# Reshaping a minibinder interface with prefoldin subunit 4

Target, prefoldin subunit 4: MASLVQRRMLSKADEEAADEVEVRREDQDKINRFSRLHQRELVLGDELSAKNKEKEELDDLSTELELADEDEKIQYKIGDAFFHVSVEQAQEMLEKATETLEEESTSLEDKLSSIREEMTKLKVDLYARFGKQINLET

Starting binder, 76 residues: SEAERLMREALSLIAEALQEAEELGAEELENRLSIIQFMVLVASEDADEEEQERVYREKMESVEEIRRELEEIESQ

In silico complex, binder last:
């Protein structure tokens, strides 16, 4: 009975080549989705690292401004141009920049968390279907 | 650890090769690389160091073969 059922399913699978292709295609689609998510995770991770480094730089500048004489003008470079601003103006600019960086970092972290969650779900699905075929234990 | 370094190196190289395959429209090679990427990623998370080093050696040989095929495609 089991052998006959297996042969009939194979014969039916031949008639339904689209079904067998869909099953293999679905698995490859999940692997491709996993790959794309991993690539995006790498990109966003690099972006987050750069934002964290920039935050450290702004924190250092904020500390330096707290020590500056209130009468000093701070030289500020935008592209090739130099601007002179008061300590108060520089502090306000740093506060706004810091707030923007915090918002951007939080957005990146949320995206990374969502990506990692989806990758974990795909990993479970793919490992259950391909674990032995992928031969991770040889 | 050395095994962790090897896993990170492998994933970086595979990502580079995937980008090359995508740029060249080499869909079959891209599919093969995506499977290798999955295997290495799971090994990096779930395998012990000895298995990670074995996976590195075996899969990176496959990646190098695929990169040679990509170079041949690009030269045409």
């Amino acid at each position: 009975m089991a052998s006959l059922v297996q042969r009939r399913m194979l014969s039916k699978a031949d008639e339904e080549a689209a079904d067998e292709v869909e099953v293999r295609r679905e698995d490859q689609d999940k692997i491709n989705r996993f790959s794309r998510l991993h690539q995006r995770e790498l990109v966003l991770g690099d972006e987050l690292s750069a934002k964290n480094k920039e935050k450290e730089e702004l924190d250092d500048l904020s500390t330096e401004l707290e020590l500056a004489d209130e009468d000093e003008k701070i030289q500020y470079k935008i592209g090739d141009a130099f601007f002179h601003v008061s300590v108060e103006q520089a502090q306000e600019m740093l506060e706004k920049a810091t707030e923007t960086l915090e918002e951007e970092s939080t957005s990146l972290e949320d995206k990374l968390s969502s990506i990692r969650e989806e990758m974990t779900k795909l990993k479970v699905d793919l490992y259950a279907r391909f674990g032995k075929q992928i031969n991770l234990e040889t | 650890s050395e095994a962790e370094r090897l896993m990170r190196e492998a994933l970086s190289l595979i990502a580079e090769a995937l980008q090359e395959a995508e740029e060249l429209g080499a869909e079959e090679l891209e599919n093969r690389l995506s499977i290798i990427q999955f295997m290495v990623l799971v090994a990096s998370e779930d395998a012990d160091e000895e298995e990670q080093e074995r996976v590195y050696r075996e899969k990176m040989e496959s990646v190098e073969e695929i990169r040679r095929e990509l170079e041949e495609i690009e030269s045409q």

The site was a mostly helical surface formed by two stretches of the target. Ile31, Phe34, Leu126, Tyr127 and Ile134 supplied a hydrophobic patch, bordered by the polar Gln28, Asn32, Ser35 and His38 and the charged Lys123. The binder laid its second helix across this surface, with its Phe38 and Val42 on the patch and its Glu45 and Asp46 forming salt bridges to target Lys123.

All structures and outcomes here came from computational prediction, and none was confirmed by experiment. Substitutions were always in the binder, and each variant was built from and compared with the reference, meaning the best design up to that point.

## Variant 1

Leucine 41 to tyrosine, glutamate 45 to lysine and arginine 54 to threonine together left predicted binding essentially unchanged. Tyr41 kept the leucine's contacts with target Phe34 and His38 and also reached Met119. Lys45 gave up the salt bridge to target Lys123, and Thr54 lacked the arginine's faint contact with target Asn135. Gains and losses may have cancelled, and the starting design remained the reference.

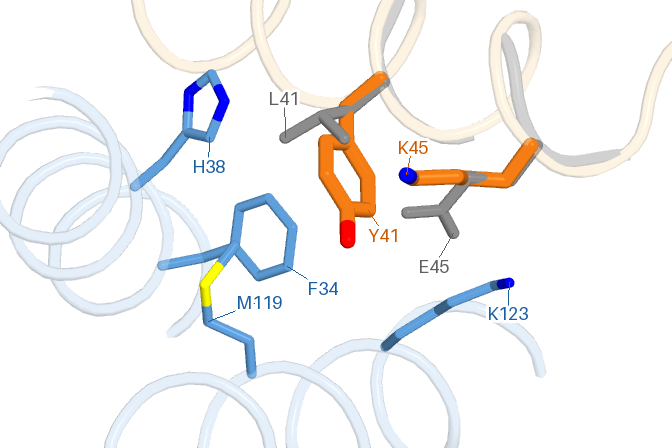
Leucine 41 to tyrosine and glutamate 45 to lysine, with old side chains gray, new ones orange, and target Phe34, His38, Met119 and Lys123 blue. In every panel, a dashed line is a polar contact in that particular model; the description keeps to bonds found in a majority of the models.

## Variant 2

Phenylalanine 38 to valine was computed to be unfavorable. The ring had rested against target Phe34, Lys123, Leu126 and Ile134, and with valine the binder could not be placed reliably. Valine was probably too short to bridge both stretches of the target.

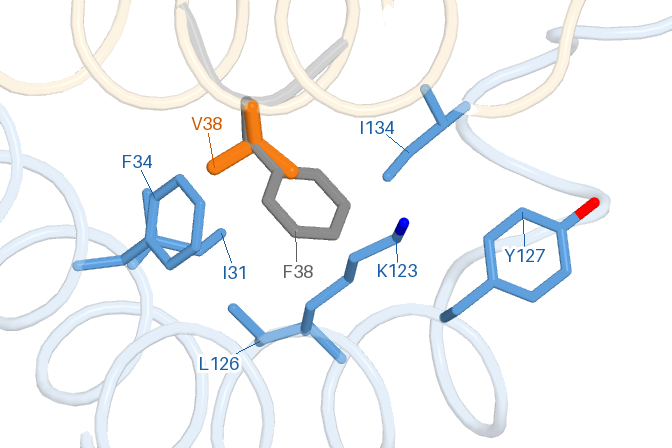
Phenylalanine 38 to valine, overlaid on the earlier pose near target Phe34, Leu126 and Ile134.

## Variant 3

Phenylalanine 38 to isoleucine was expected to reduce affinity. Again, no dependable binding mode emerged. Isoleucine is strongly hydrophobic, so the position seemed to need reach or a suitable shape as well, which a side chain branched next to the backbone may not provide.

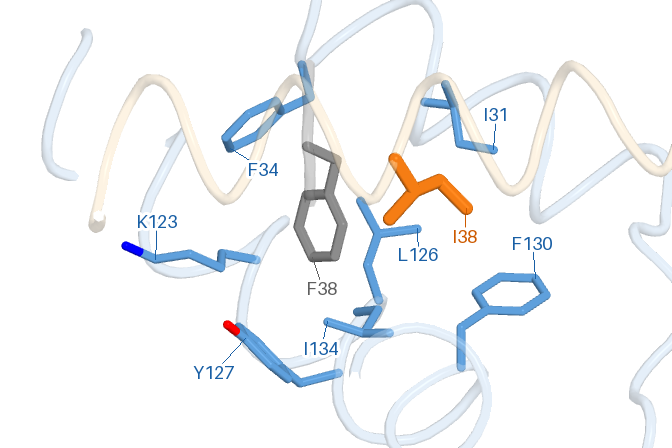
Phenylalanine 38 to isoleucine among target Ile31, Phe34, Leu126 and Phe130.

## Variant 4

Combining alanine 15 to leucine, methionine 39 to proline and glutamate 45 to proline was predicted to diminish binding sharply. Met39 had contacted target Ile134 and Glu45 had paired with target Lys123, but the new complex was too uncertain to interpret. Proline cannot donate a backbone hydrogen bond, so two of them plausibly disrupted the binding helix.

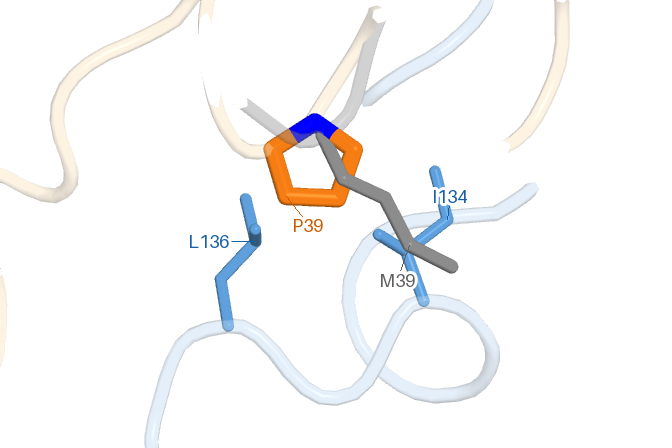
Methionine 39 to proline, overlaid on the earlier pose beside target Ile134 and Leu136.

## Variant 5

With valine 42 to aspartate, predicted binding stayed about level. Valine had lain against target Lys123, Tyr127 and Leu136. In a different binding orientation, aspartate formed a salt bridge to that lysine and a hydrogen bond to that tyrosine, perhaps just repaying the cost of taking a charge out of water.

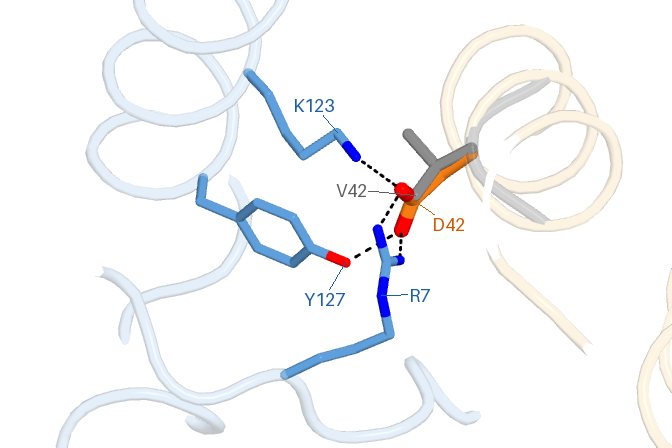
Valine 42 to aspartate with target Arg7, Lys123 and Tyr127.

## Variant 6

Alanine 15 to histidine, phenylalanine 38 to isoleucine and glutamate 51 to histidine gave what was expected to be a weaker binder. Its placement was unreliable. Ala15 had only grazed target Gln39 and Glu51 had no lasting partner, while Ile38, already unfavorable alone, could account for the result.

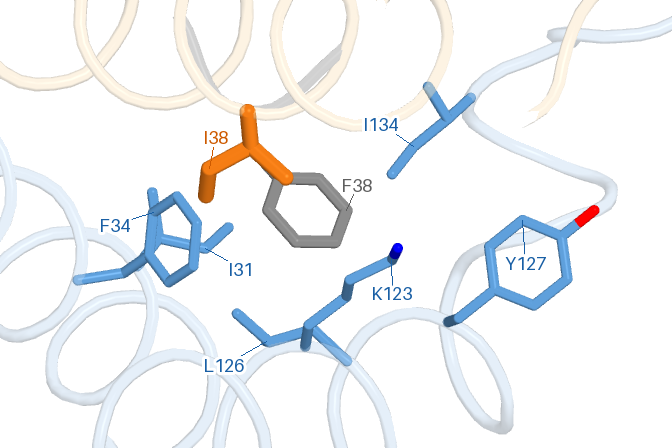
Phenylalanine 38 to isoleucine, overlaid on the earlier pose near target Phe34, Lys123 and Leu126.

## Variant 7

Arginine 54 to leucine was computed to be roughly neutral. A marginal contact with target Asn135 disappeared and the binder docked differently, a move that this small loss did not readily explain.

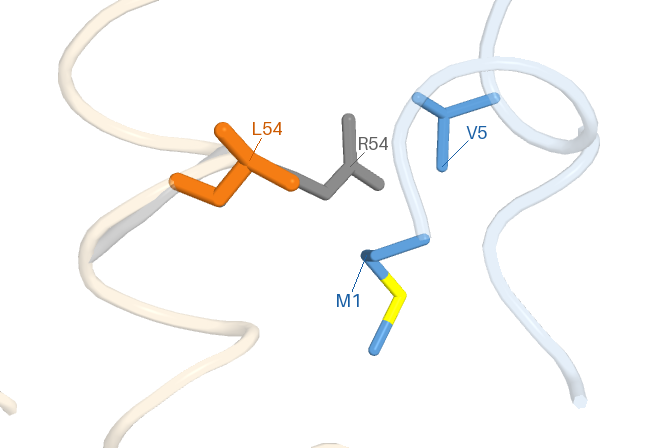
Arginine 54 to leucine with target Met1 and Val5.

## Variant 8

Isoleucine 35 to tyrosine was predicted to boost binding. Tyrosine preserved the contact with target Ile31, extended to Phe130 and hydrogen-bonded to Gln133. Its longer, hydroxyl-tipped side chain apparently suited the edge of the patch, even though binder Ser34 lost its hydrogen bonds to target Gln28 and Asn32. This variant became the reference.

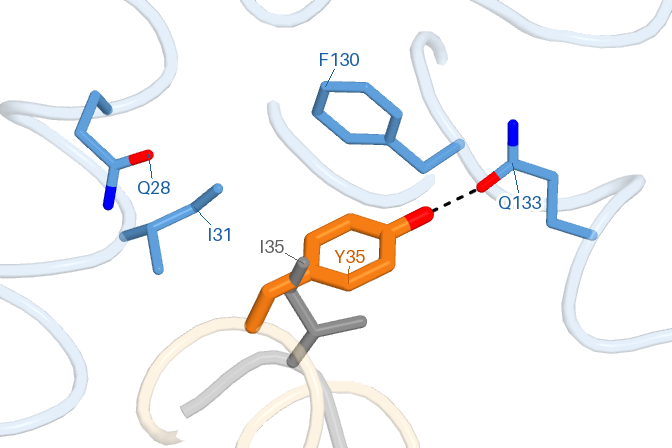
Isoleucine 35 to tyrosine beside target Ile31, Phe130 and Gln133.

## Variant 9

Tyrosine 35 to serine, leucine 41 to methionine and alanine 47 to arginine made little difference to expected affinity. The binder shifted, and Ser35 traded the tyrosine's partners for target Arg7 and Leu136. Met41 stayed against target Phe34 and His38, while Arg47, in a loop, found no partner. New contacts from binder Phe38 and Met39 may have offset losses that included the Asp46 salt bridge.

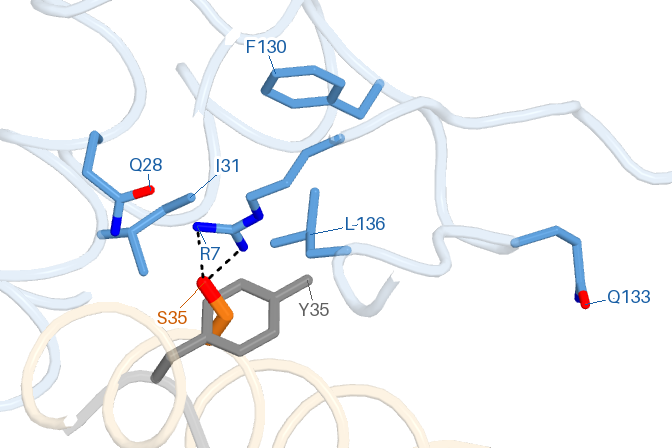
Tyrosine 35 to serine with target Arg7, Ile31, Phe130 and Leu136.

## Variant 10

Together, serine 34 to tyrosine, valine 42 to phenylalanine and glutamate 45 to tryptophan were computed to be strongly unfavorable. No trustworthy complex resulted. Tyr34 may have crowded target Ile31, Asn32 and Ser35, and Trp45 could not keep the salt bridge to target Lys123, but the three effects could not be separated.

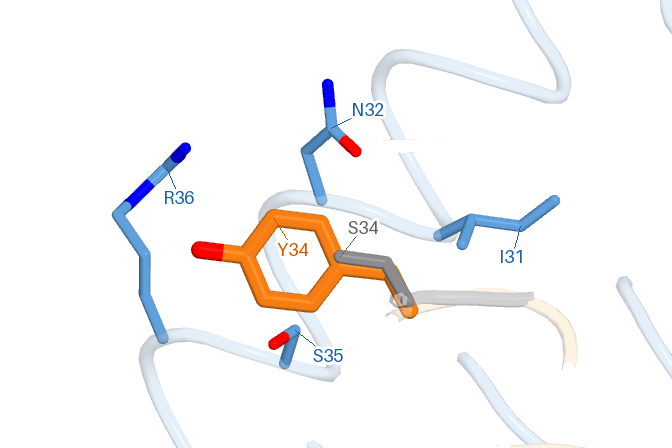
Serine 34 to tyrosine, overlaid on the earlier pose near target Ile31, Asn32 and Ser35.

## Variant 11

Predicted binding was about the same after serine 34 to alanine, tyrosine 35 to methionine and alanine 47 to tyrosine. Ala34 only skimmed the target, as serine had, and Tyr47 made no persistent contact. Met35 still covered target Ile31 and Phe130 without bonding to Gln133, suggesting that the tyrosine's hydrogen bond was dispensable.

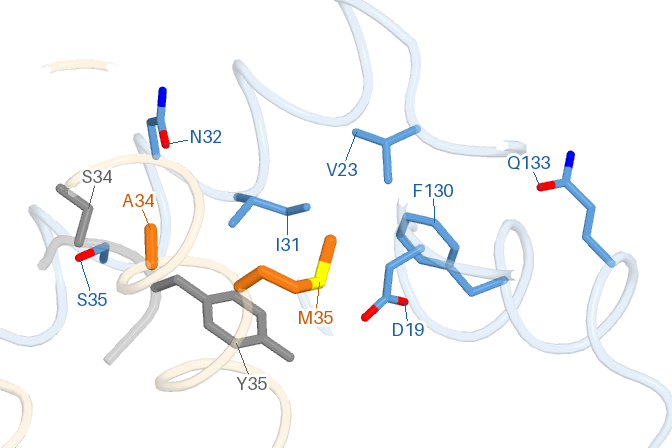
Tyrosine 35 to methionine and serine 34 to alanine near target Ile31, Asn32, Phe130 and Gln133.

## Variant 12

Serine 34 to asparagine, glutamine 37 to threonine and leucine 41 to valine were jointly expected to enhance affinity. Asn34, whose amide can both donate and accept, hydrogen-bonded to target Asn32 and Ser35, which serine had merely brushed. Thr37 touched target Ser35 without the glutamine's hydrogen bond, and Val41 remained against target Phe34 and His38.

The binder also shifted, bringing its Leu11 onto target His38 and its Asp46 into a hydrogen bond with target Tyr127, while its Tyr35 lost the bond to target Gln133. Shorter side chains at 37 and 41 may have allowed a closer fit, though no substitution was tested alone. All three entered the reference.

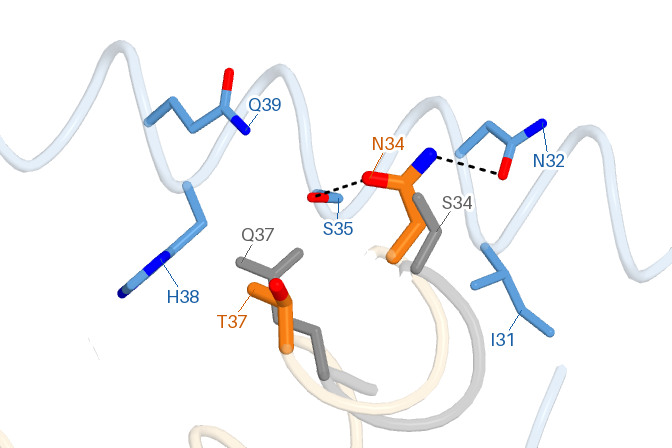
Serine 34 to asparagine and glutamine 37 to threonine facing target Asn32, Ser35 and His38.

## Variant 13

Leucine 11 to valine, glutamate 45 to arginine and aspartate 46 to lysine greatly reduced predicted binding. The binder no longer had a well-defined position. Both acidic partners of target Lys123 had become positive, making repulsion a likely contributor, although shortening Leu11 beside target His38 could also have mattered.

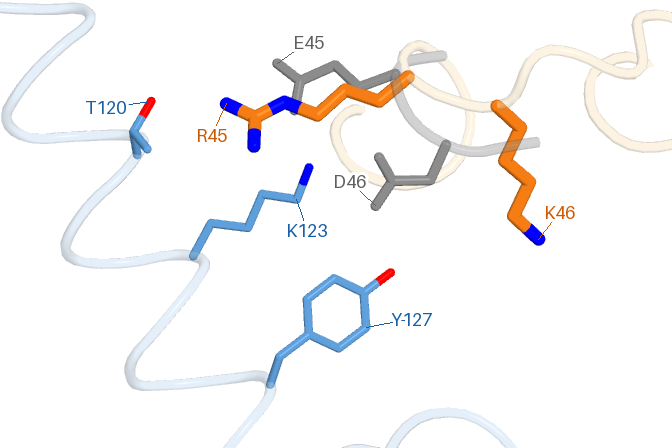
Aspartate 46 to lysine and glutamate 45 to arginine, overlaid on the earlier pose near target Lys123 and Tyr127.

## Variant 14

Aspartate 46 to isoleucine was predicted to diminish binding. The salt bridge to target Lys123 and hydrogen bond to Tyr127 vanished, and isoleucine supplied nothing lasting in return. Binder Glu45 took over the bond to that tyrosine as the complex shifted, apparently without fully compensating.

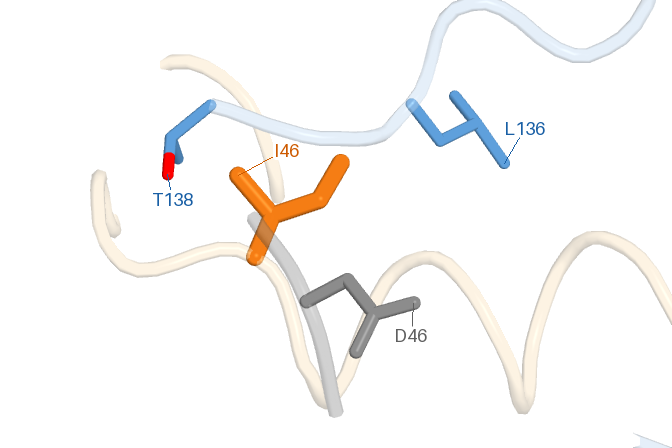
Aspartate 46 to isoleucine with target Leu136 and Thr138.

## Variant 15

Phenylalanine 38 to methionine left expected affinity about where it was. With a shift in pose, methionine kept target Phe34 and Leu126 and exchanged Lys123 for Ile31. Its long, flexible chain presumably fitted where valine and isoleucine had not. The reference retained phenylalanine.

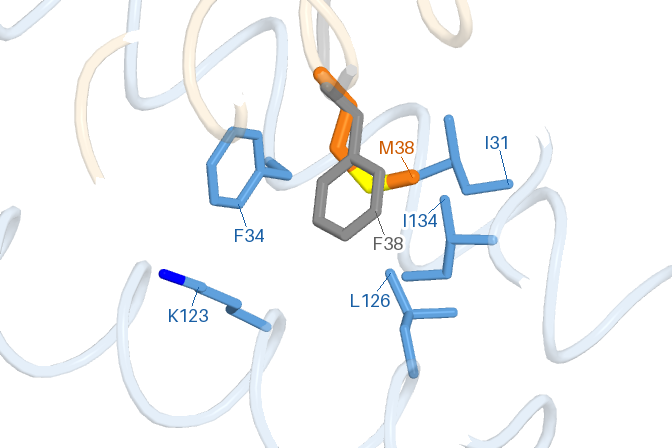
Phenylalanine 38 to methionine among target Ile31, Phe34, Lys123 and Leu126.

## Variant 16

The variant with leucine 18 to glutamine, asparagine 34 to serine and tyrosine 35 to proline was expected to be a much weaker binder. Its binding geometry was uncertain. It lacked both the amide that bonded to target Asn32 and Ser35 and the ring over Ile31, and proline may have distorted the binder's second helix.

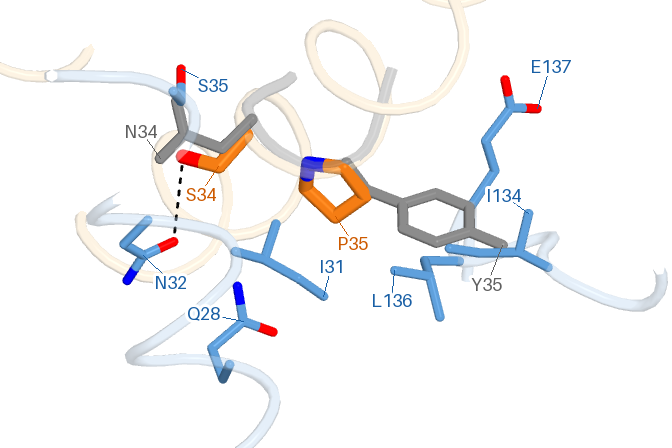
Asparagine 34 to serine and tyrosine 35 to proline with target Ile31, Asn32 and Ser35.

## Variant 17

Asparagine 31 to leucine, asparagine 34 to tyrosine and valine 41 to phenylalanine were computed to be highly unfavorable as a set. No convincing arrangement was found. Between them, the asparagines had hydrogen-bonded to target Gln28, Asn32 and Ser35, so less polar replacements probably matched this rim poorly. Added bulk at 41 may have contributed.

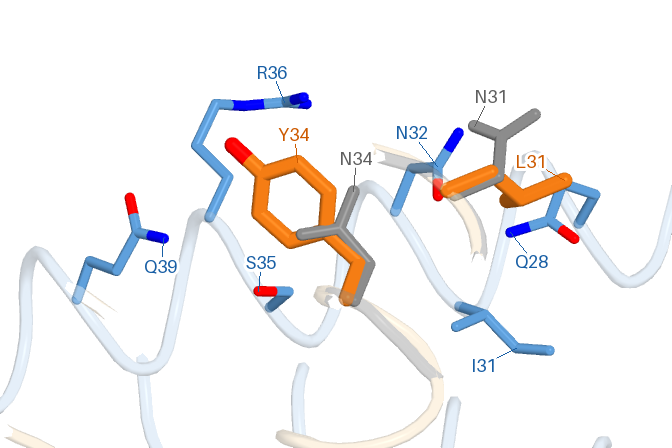
Asparagine 34 to tyrosine and asparagine 31 to leucine, overlaid on the earlier pose near target Gln28, Asn32 and Ser35.

## Variant 18

With leucine 11 to glutamine, phenylalanine 38 to methionine and valine 42 to phenylalanine, predicted binding improved. Phe42 kept the valine's contacts with target Lys123 and Tyr127 and added Phe34, Leu126 and Ile134. Met38 left target Lys123 and nestled among Ile31, Phe34, Leu126 and Phe130. As the binder shifted, its residue 11 moved from target His38 to Leu42.

Met38 alone had been neutral, and Phe42 had appeared beside Phe38 in the unfavorable variant 10. Flexible methionine may therefore have made room for a ring one helical turn away, although Gln11 could share the credit. All three were carried forward.

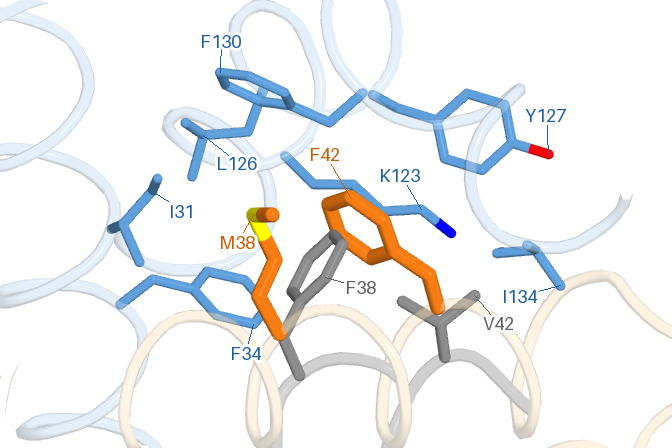
Phenylalanine 38 to methionine and valine 42 to phenylalanine against target Phe34, Leu126, Tyr127, Phe130 and Ile134.

## Variant 19

Glutamine 11 to tyrosine, valine 41 to tryptophan and valine 55 to isoleucine were expected to reduce affinity. Each gained target contacts: Tyr11 with His38, Trp41 with Met119 and Lys123 in place of His38, and Ile55 with Ile134. However, binder Phe42 lost target Phe34, and binder Arg54 lost a hydrogen bond to the backbone of target Ile134. The combined bulk may have displaced better interactions.

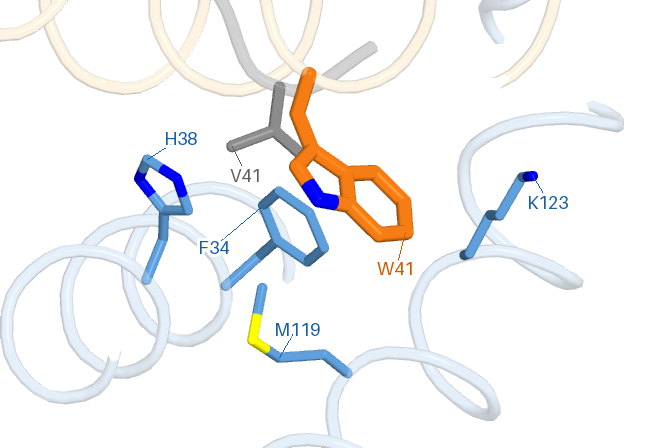
Valine 41 to tryptophan beside target Phe34, His38, Met119 and Lys123.

## The best design and what the target wants

Variant 18 was the best overall, with predicted binding far better than that of the starting design. It carried the new residues Gln11, Asn34, Tyr35, Thr37, Met38, Val41 and Phe42.

Final binder: SEAERLMREAQSLIAEALQEAEELGAEELENRLNYITMMVVFASEDADEEEQERVYREKMESVEEIRRELEEIESQ

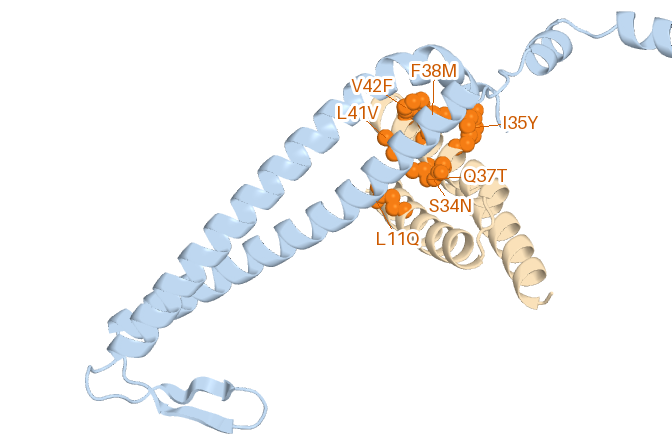
The final complex, with the target pale blue, the binder pale orange and side chains that differ from the start as orange spheres.

The predictions favored a binder helix with a hydrophobic center and polar ends. Position 38 suited phenylalanine or methionine, and the best combination paired Met38 with Phe42 over target Phe34, Leu126 and their neighbors. Binder Tyr35 extended that cover across target Ile31 and Phe130, while compact Thr37 and Val41 on the binder sat beside target His38. At one end, binder Asn31 and Asn34 provided amides for target Asn32 and Ser35. At the other, acidic residues met target Lys123, with the evidence clearer for binder Asp46 than for Glu45.

The predictions argued against valine or isoleucine at binder position 38 and against removing the acid at 46. Judging only from combined substitutions, they also disfavored proline in the binding helix, tyrosine at 34, positive charges at both 45 and 46, and simultaneous extra bulk at 11, 41 and 55.